# Editing an antibody Fv against a dinitrogenase iron-molybdenum cofactor biosynthesis domain-containing protein

Target, from Actinomycetota: MRLATSVDEGGNSARAWGKARLVAVADVTDGAIADWQVHAVGWDELHGTGAHGSHHARIAAFLREHEIDMVVAPHVGDGMLRMLSTMGISLGSATPGDAQASVLQAAENAENASS

Starting Fv, with each chain numbered sequentially: VH: EVQLVESGGGLVQPGGSLRLSCAASGFTIRKYYIHWVRQAPGKGLEWVAYIRPKSGSTSYADSVKGRFTISADTSKNTAYLQMNSLRAEDTAVYYCARLYVYSLSETKRLKHYWGQGTLVTVSS VL: DIQMTQSPSSLSASVGDRVTITCRASQSILNLLAWYQQKPGKAPKLLIYSASSLGSGVPSRFSGSRSGTDFTLTISSLQPEDFATYYCQQSYNGSNRTFGQGTKVEIK

Predicted complex (target, then binder):
């Protein structure tokens, strides 16, 4: 399962998804993170440029490029939620603190809900 | 039991080529990351490359980009390192490994598996 | 590439001593640093992952810590079996997973 979450400089889950400066992409296998890549996406500076649809398209392109199955965030707006649903990407709840622990908890929660 | 066995090391001249194999048993490599790490005689460890066989995704250290190619054959449960344009500084023991970054459980889930290594000597 | 600067390159200590090894990253790597122990002729063994978490079966005398881009491995009471070379490795960007140059620990 491949997950994306916004992170801060300390390695913790960040508060904002759509305005994130840094996004981590995690590859979870056997309940462990096999790969973790932090991307400087700069969405915080880009979000106020261009039309609304162009920012969502930017995020969608990132999610598609990295083959994301789940976004882990504290919340997203209705437009983003609709976009994720259309793309077949689920939304998991972020927990405060360590972003790696947050991602693993979200992956575990999703696995338990499907059983 | 999880095992990784390297083979294909040997003596080769500068500018030559060599292909290393990493045969896996006890798991299927398709959904894991397989790494190559090398160690020159009397020197430290150097990460070389990885492959994720499921997607074909690869990454390389700058010191080997353009010269080395990592690949996998899931039907043979084997990863490969094709080494071209070999140089004296490529002389090392080459290990293959199955590595993780993080786990919630310290006692069971974060186990790294390493092969015993295969020696590559690049010498005239 | 992210460079890991490890110090000291070697040290000698007595059984029972507290030993400290440091690793500095050339940029922020969050907490994505591992410590390995390697004995001659053997593959590396994971000691610490995520800067401070103990690997499977690792004695509690080993600990890790982080302060910004500085990382520390501590052996609280050195034992004869701790003679080895120790490496840090970053996993911040899966595109490269660079090692420090190593610290050789010798027992007097």
């Amino acid at each position: 399962m491949r997950l994306a979450t916004s992170v801060d400089e300390g390695g913790n889950s960040a508060r904002a998804w759509g305005k994130a400066r840094l996004v981590a992409v995690a590859d979870v296998t056997d309940g462990a993170i096999a790969d973790w890549q932090v991307h400087a996406v700069g969405w915080d500076e880009l979000h106020g440029t261009g039309a609304h649809g162009s920012h969502h398209a930017r995020i969608a392109a990132f999610l598609r490029e990295h083959e994301i199955d789940m976004v882990v965030a504290p919340h997203v707006g209705d437009g983003m939620l609709r976009m994720l649903s259309t793309m077949g990407i689920s939304l998991g709840s972020a927990t405060p603190g360590d972003a790696q622990a947050s991602v693993l908890q979200a992956a575990e929660n999703a696995e338990n809900a499907s059983s | 039991e999880v095992q990784l066995v390297e083979s294909g090391g040997g003596l080769v001249q500068p500018g030559g080529s060599l292909r290393l194999s990493c045969a896996a048993s006890g798991f299927t490599i398709r959904k894991y990351y397989i790494h190559w790490v090398r160690q020159a005689p009397g020197k430290g460890l150097e990460w070389v490359a990885y492959i994720r066989p499921k997607s074909g995704s690869t990454s390389y250290a700058d010191s080997v980009k353009g010269r080395f190619t990592i690949s996998a054959d899931t039907s043979k449960n084997t990863a490969y390192l094709q080494m071209n344009s070999l140089r004296a500084e490529d002389t090392a023991v080459y290990y293959c490994a199955r590595l993780y970054v993080y786990s919630l459980s310290e006692t069971k889930r974060l186990k790294h598996y390493w092969g015993q290594g295969t020696l590559v000597t690049v010498s005239s | 590439d992210i460079q890991m600067t490890q110090s000291p390159s070697s040290l000698s200590a007595s059984v029972g001593d507290r030993v400290t090894i440091t690793c500095r990253a050339s940029q922020s790597i969050l907490n994505l640093l591992a410590w390995y122990q390697q004995k001659p002729g053997k593959a590396p063994k994971l000691l610490i992952y995520s800067a401070s978490s103990l690997g499977s079966g690792v004695p509690s005398r080993f600990s890790g810590s982080r302060s910004g881009t500085d990382f520390t491995l501590t052996i609280s009471s050195l034992q004869p079996e701790d003679f080895a070379t120790y490496y840090c490795q970053q996993s911040y960007n899966g595109s490269n997973r660079t090692f420090g140059q190593g610290t050789k620990v010798e027992i007097k």

Nothing was measured in a lab, so every structure and outcome here is a computed prediction.

## Heavy-chain Y to N at position 32

Once this edit was made, the predicted interaction was preserved. In CDR-H1, Y32 had rested against target T29 and hydrogen-bonded to D30, while asparagine only grazed T29. Those contacts seemed dispensable, but the parent sequence stayed.

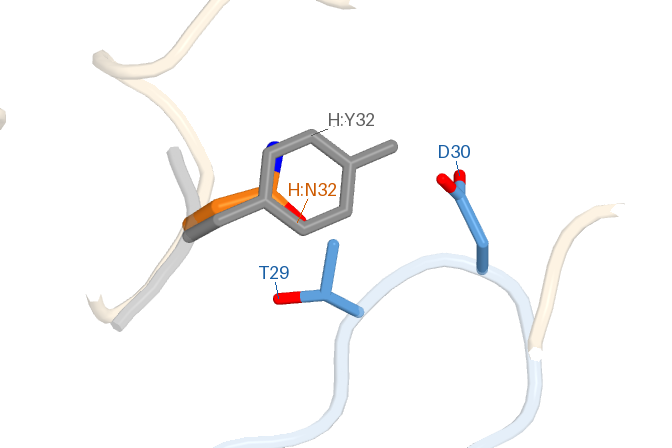
Heavy-chain Y to N at position 32 near target T29 and D30, with the old side chain gray, the new one orange and the target blue. Throughout, dashed lines are the polar contacts of just the one model drawn; the description keeps to bonds found in a majority of the models.

## Heavy-chain Y to L at position 102 and light-chain L to N at position 30

With both edits, predicted binding fell sharply. Heavy-chain Y102 in CDR-H3 had contacted target I33, D98, Q100 and L104, and light-chain L30 in CDR-L1 had lain against target E9 and G11. The new design could not be placed reliably, and neither edit could be blamed alone.

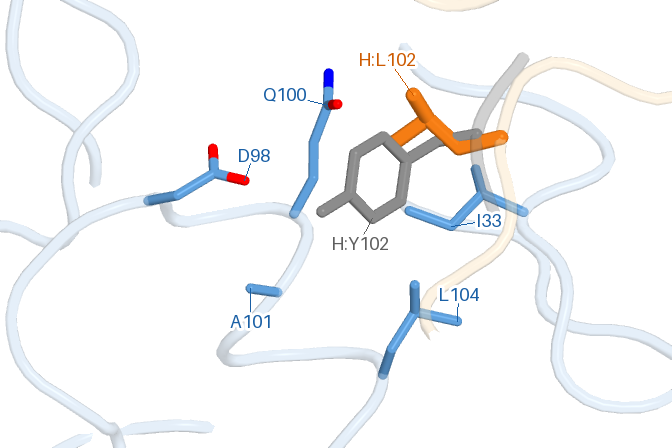
Heavy-chain Y to L at position 102, with target I33, D98, Q100, A101 and L104.

## Light-chain R to F at position 97

This edit left the modelled hold neither tighter nor looser and was not kept. In CDR-L3, R97 had formed a salt bridge with target D35, whereas phenylalanine found no consistent partner. The charge pair apparently added little.

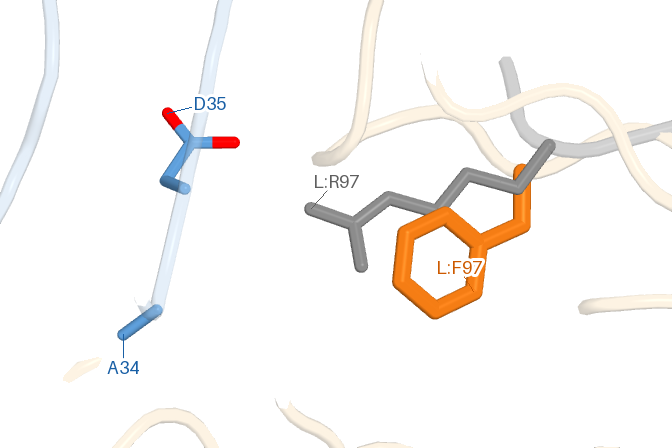
Light-chain R to F at position 97, with target A34 and D35.

## Light-chain L to Y at position 32

Against the parent sequence, this edit greatly raised predicted affinity. The CDR-L1 leucine had packed only against target W36, but tyrosine also reached V38 and Q100, and light-chain Y92 gained a backbone hydrogen bond with target V38. The larger ring probably bridged strand and helix. This design became the parent sequence.

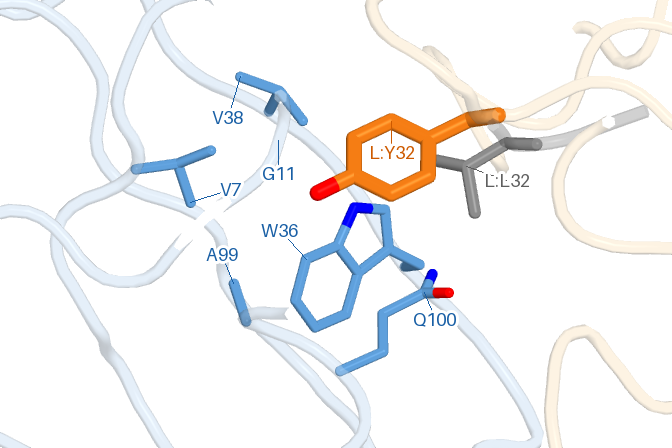
Light-chain L to Y at position 32, with target W36, V38 and Q100.

## Heavy-chain Y to Q at position 102

This edit reduced predicted binding. Glutamine kept the backbone hydrogen bond with target I33 and added a bond to Q100, but lost tyrosine's packing against I33 and A101 and its bond to D98. A flexible polar group seemed a poor substitute for the broad ring.

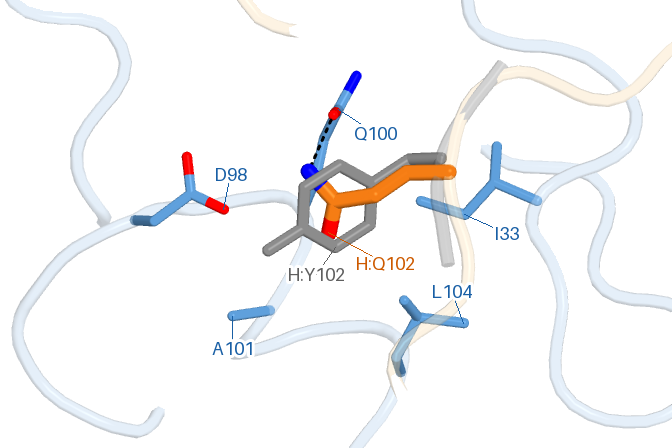
Heavy-chain Y to Q at position 102, with target I33, D98, Q100, A101 and L104.

## Light-chain Y to T at position 32

With threonine here, the predicted interaction was undermined. It only brushed target W36 and Q100 and no longer reached V38. New hydrogen bonds from light-chain N31 and R66 did not compensate, suggesting that this site needed bulk.

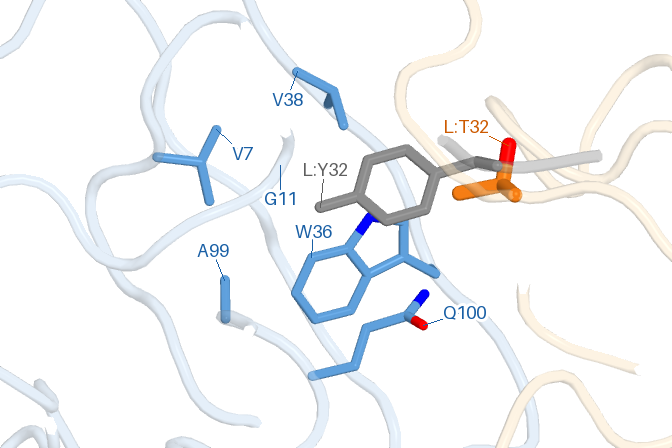
Light-chain Y to T at position 32, with target W36, V38 and Q100.

## Light-chain Y to R at position 92

Predicted binding went down after this CDR-L3 edit. Like tyrosine, arginine packed against target V38 and kept the backbone hydrogen bond with it, so the contacts did not explain the decline.

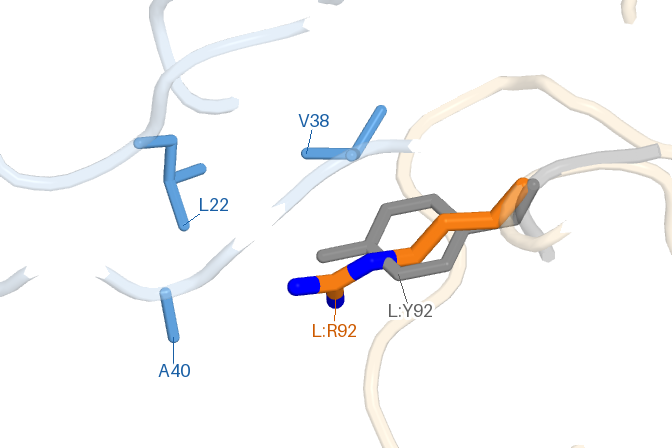
Light-chain Y to R at position 92, with target L22, V38 and A40.

## Heavy-chain Y to W at position 50 and S to V at position 103

Together, these edits tightened the modelled hold. In CDR-H2, position 50 stayed marginal, with tyrosine skimming target D35 and Q37 and tryptophan only D35. In CDR-H3, valine packed against target A32, which serine had only grazed, and light-chain S95 gained a hydrogen bond to target Q37. Added nonpolar contact may have helped, though neither edit was tested alone. Both entered the parent sequence.

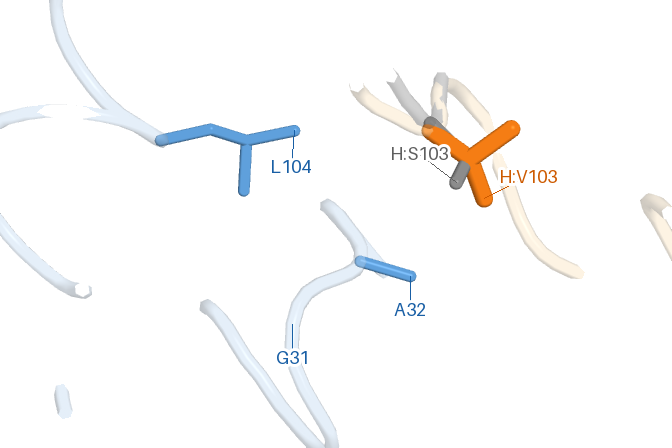
Heavy-chain S to V at position 103, with target G31, A32 and L104.

## Light-chain Y to L at position 92

Relative to the new parent sequence, this edit lowered predicted affinity. Leucine still packed against target V38 but lost the backbone hydrogen bond. Since arginine had kept that bond and also fallen short, tyrosine's ring shape may itself have mattered.

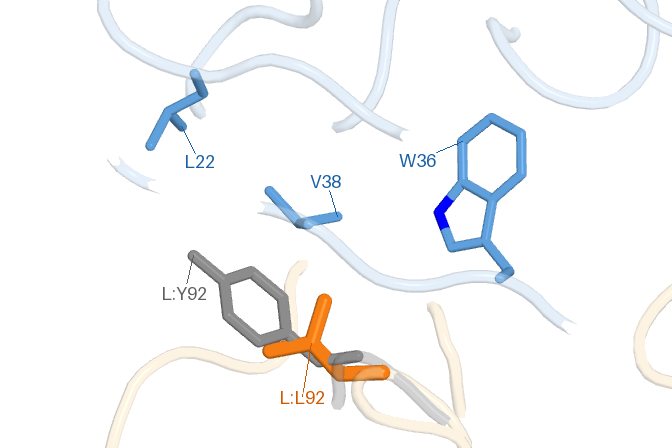
Light-chain Y to L at position 92, with target L22, W36 and V38.

## Heavy-chain L to P at position 104

This CDR-H3 edit left predicted binding as it was. Proline traded leucine's contact with target A101 for A32 and still touched target L104. Heavy-chain Y102 lost its contacts with target D98 and A101, and heavy-chain V103 lost target A32. The loop appeared to tolerate some repacking, but the edit was not adopted.

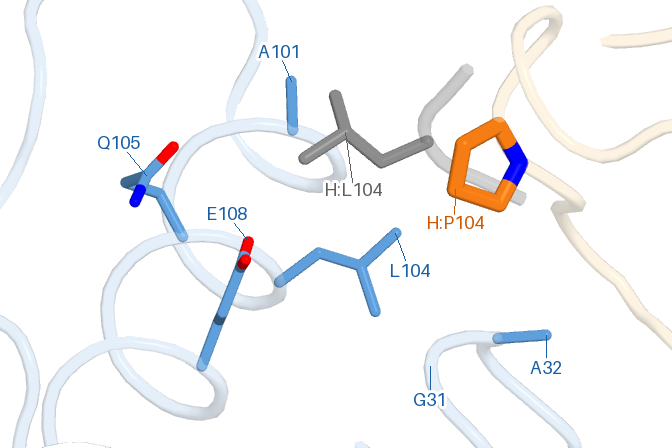
Heavy-chain L to P at position 104, with target A32, A101 and L104.

## Light-chain G to V at position 94

Once this CDR-L3 edit was made, the predicted interaction was severely undermined. Glycine had shared a backbone hydrogen bond with target W36, while valine packed against D35 and lost that bond. A branched side chain probably prevented the close approach or backbone shape that glycine allowed.

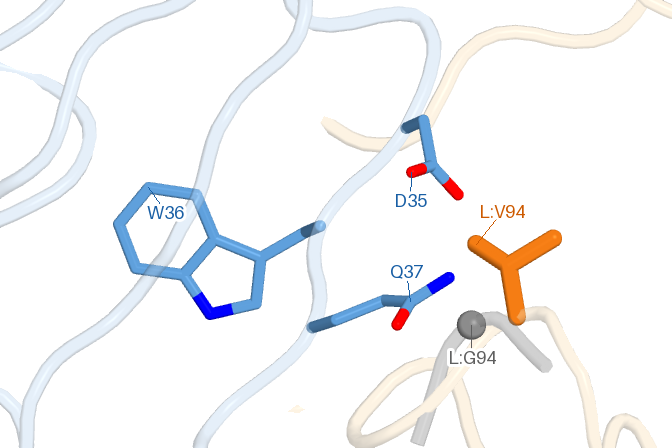
Light-chain G to V at position 94, with target D35, W36 and Q37.

## Light-chain L to Y at position 30

This edit brought predicted binding down. Leucine had nestled against target E9, G11 and L22, whereas tyrosine met E9 and G10. The larger ring may have fitted poorly between the target's loop and strand.

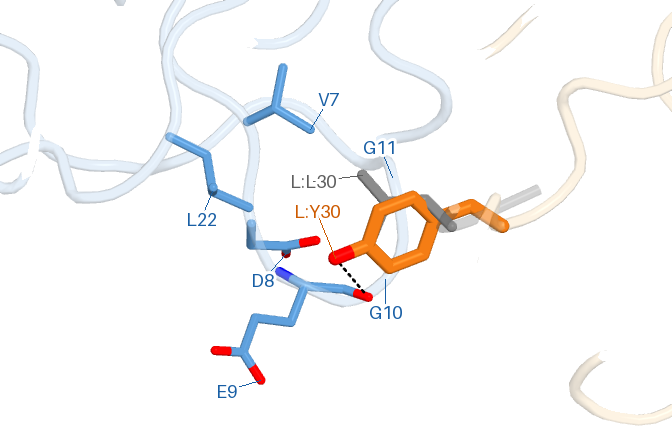
Light-chain L to Y at position 30, with target E9, G10, G11 and L22.

## Heavy-chain K to N at position 31

The modelled hold was about the same after this CDR-H1 edit, which was not kept. The backbone still hydrogen-bonded to target T29, but lysine's packing there and its salt bridge with target D30 disappeared. That loop of the target seemed undemanding about side chains.

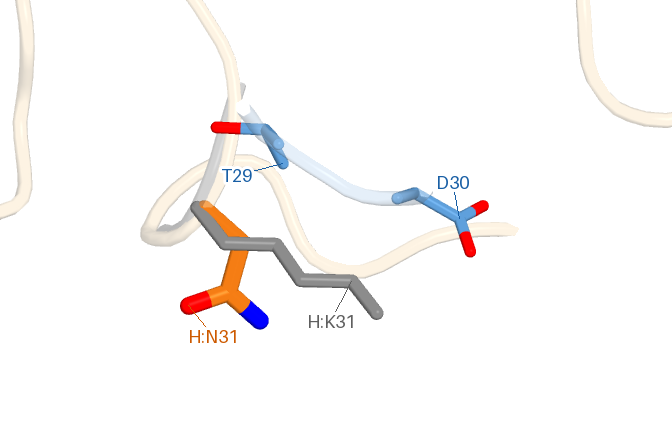
Heavy-chain K to N at position 31, with target T29 and D30.

## Heavy-chain Y to F at position 100 and light-chain Y to L at position 32

Compared with the parent sequence, this pair lowered predicted affinity. In CDR-H3, phenylalanine only skimmed target A32 and I33, much as tyrosine had. The light-chain leucine retained target W36 but lost G11, V38 and Q100, and light-chain Y92 and G94 lost their backbone bonds. The earlier comparison at light-chain position 32 made that reversal the likelier cause, although phenylalanine's effect was not isolated.

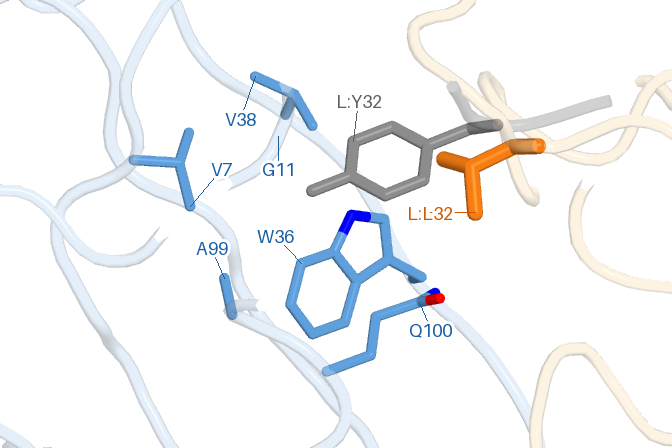
Light-chain Y to L at position 32, with target G11, W36, V38 and Q100.

## Heavy-chain R to Y at position 52

This CDR-H2 edit reduced predicted binding. Arginine had packed against target D27 and formed a salt bridge with it, despite the nearby positive charge of target R2. Tyrosine made no lasting contact, so the attraction had probably outweighed the repulsion.

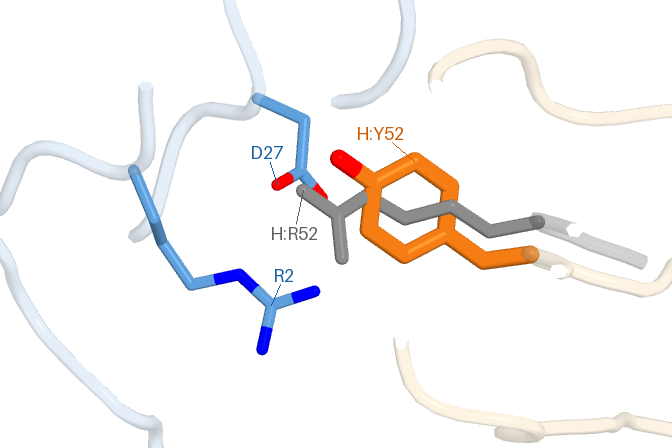
Heavy-chain R to Y at position 52, with target R2 and D27.

## Heavy-chain Y to E at position 102

With glutamate here, the predicted interaction was greatly weakened. Tyrosine's hydrogen bonds and packing across target I33, D98, Q100, A101 and L104 gave way to a faint touch on Q100. A negative charge likely suited this partly nonpolar patch near target D98 even less than neutral glutamine had.

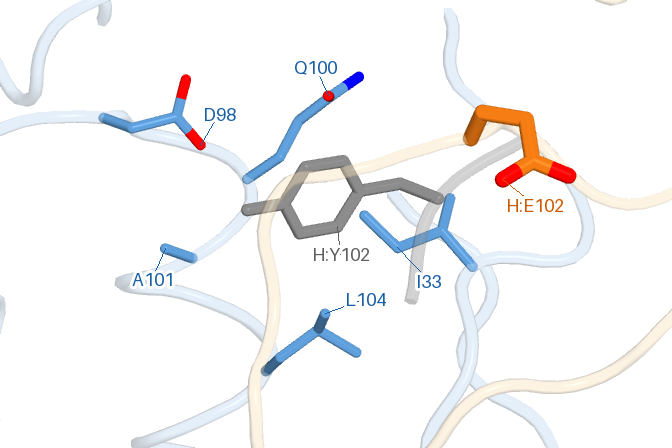
Heavy-chain Y to E at position 102, with target I33, D98, Q100, A101 and L104.

## Heavy-chain Y to M at position 100

Predicted binding went up with this edit, which was kept. In the parent sequence, tyrosine had only grazed target A32, I33 and A34. Methionine packed against both alanines, and heavy-chain K108 gained a hydrogen bond to the backbone of target D30. A flexible nonpolar chain probably followed this surface better than a rigid ring.

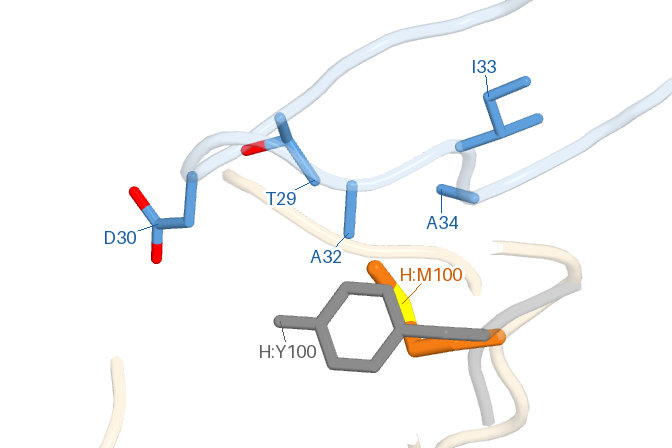
Heavy-chain Y to M at position 100, with target D30, A32, I33 and A34.

## What the predictions favored for this target

The best design overall was confidently modelled and predicted to bind far better than the start. It carried light-chain L to Y at position 32, plus heavy-chain Y to W at position 50, Y to M at position 100 and S to V at position 103.

Final sequence: VH: EVQLVESGGGLVQPGGSLRLSCAASGFTIRKYYIHWVRQAPGKGLEWVAWIRPKSGSTSYADSVKGRFTISADTSKNTAYLQMNSLRAEDTAVYYCARLMVYVLSETKRLKHYWGQGTLVTVSS VL: DIQMTQSPSSLSASVGDRVTITCRASQSILNYLAWYQQKPGKAPKLLIYSASSLGSGVPSRFSGSRSGTDFTLTISSLQPEDFATYYCQQSYNGSNRTFGQGTKVEIK

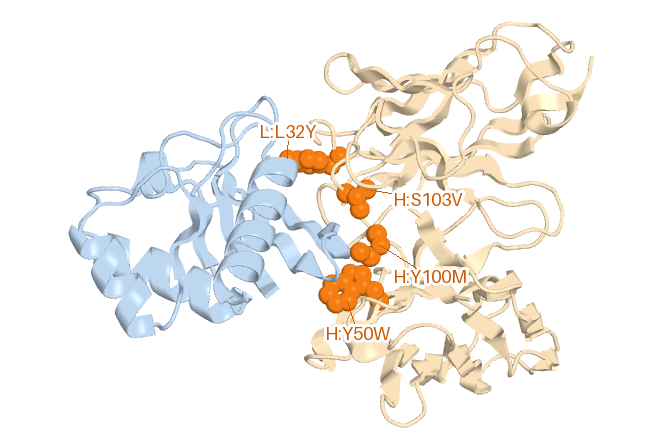
The final complex, with the target pale blue, the binder pale orange and side chains differing from the start as orange spheres.

The predictions favored backbone pairing along the target's strand from I33 to V38, supported by well-fitted side chains. On the heavy chain, that meant tyrosine at position 102 spanning target I33 and the neighboring helix, flexible methionine at 100 against target A32 and A34, and arginine at 52 facing target D27. Heavy-chain W50 and V103 were supported only as a pair.

On the light chain, they favored a large tyrosine at position 32 across target W36, V38 and Q100, another at 92 against target V38, glycine at 94 and leucine at 30. Heavy-chain positions 31, 32 and 104 and light-chain position 97 each tolerated the one substitution tried, so not every salt bridge or hydrogen bond appeared essential.

The edits to avoid, by these predictions, were glutamine or especially glutamate at heavy-chain 102, loss of the arginine at heavy-chain 52, smaller residues at light-chain 32, arginine or leucine at light-chain 92, and added bulk at light-chain 30 or 94.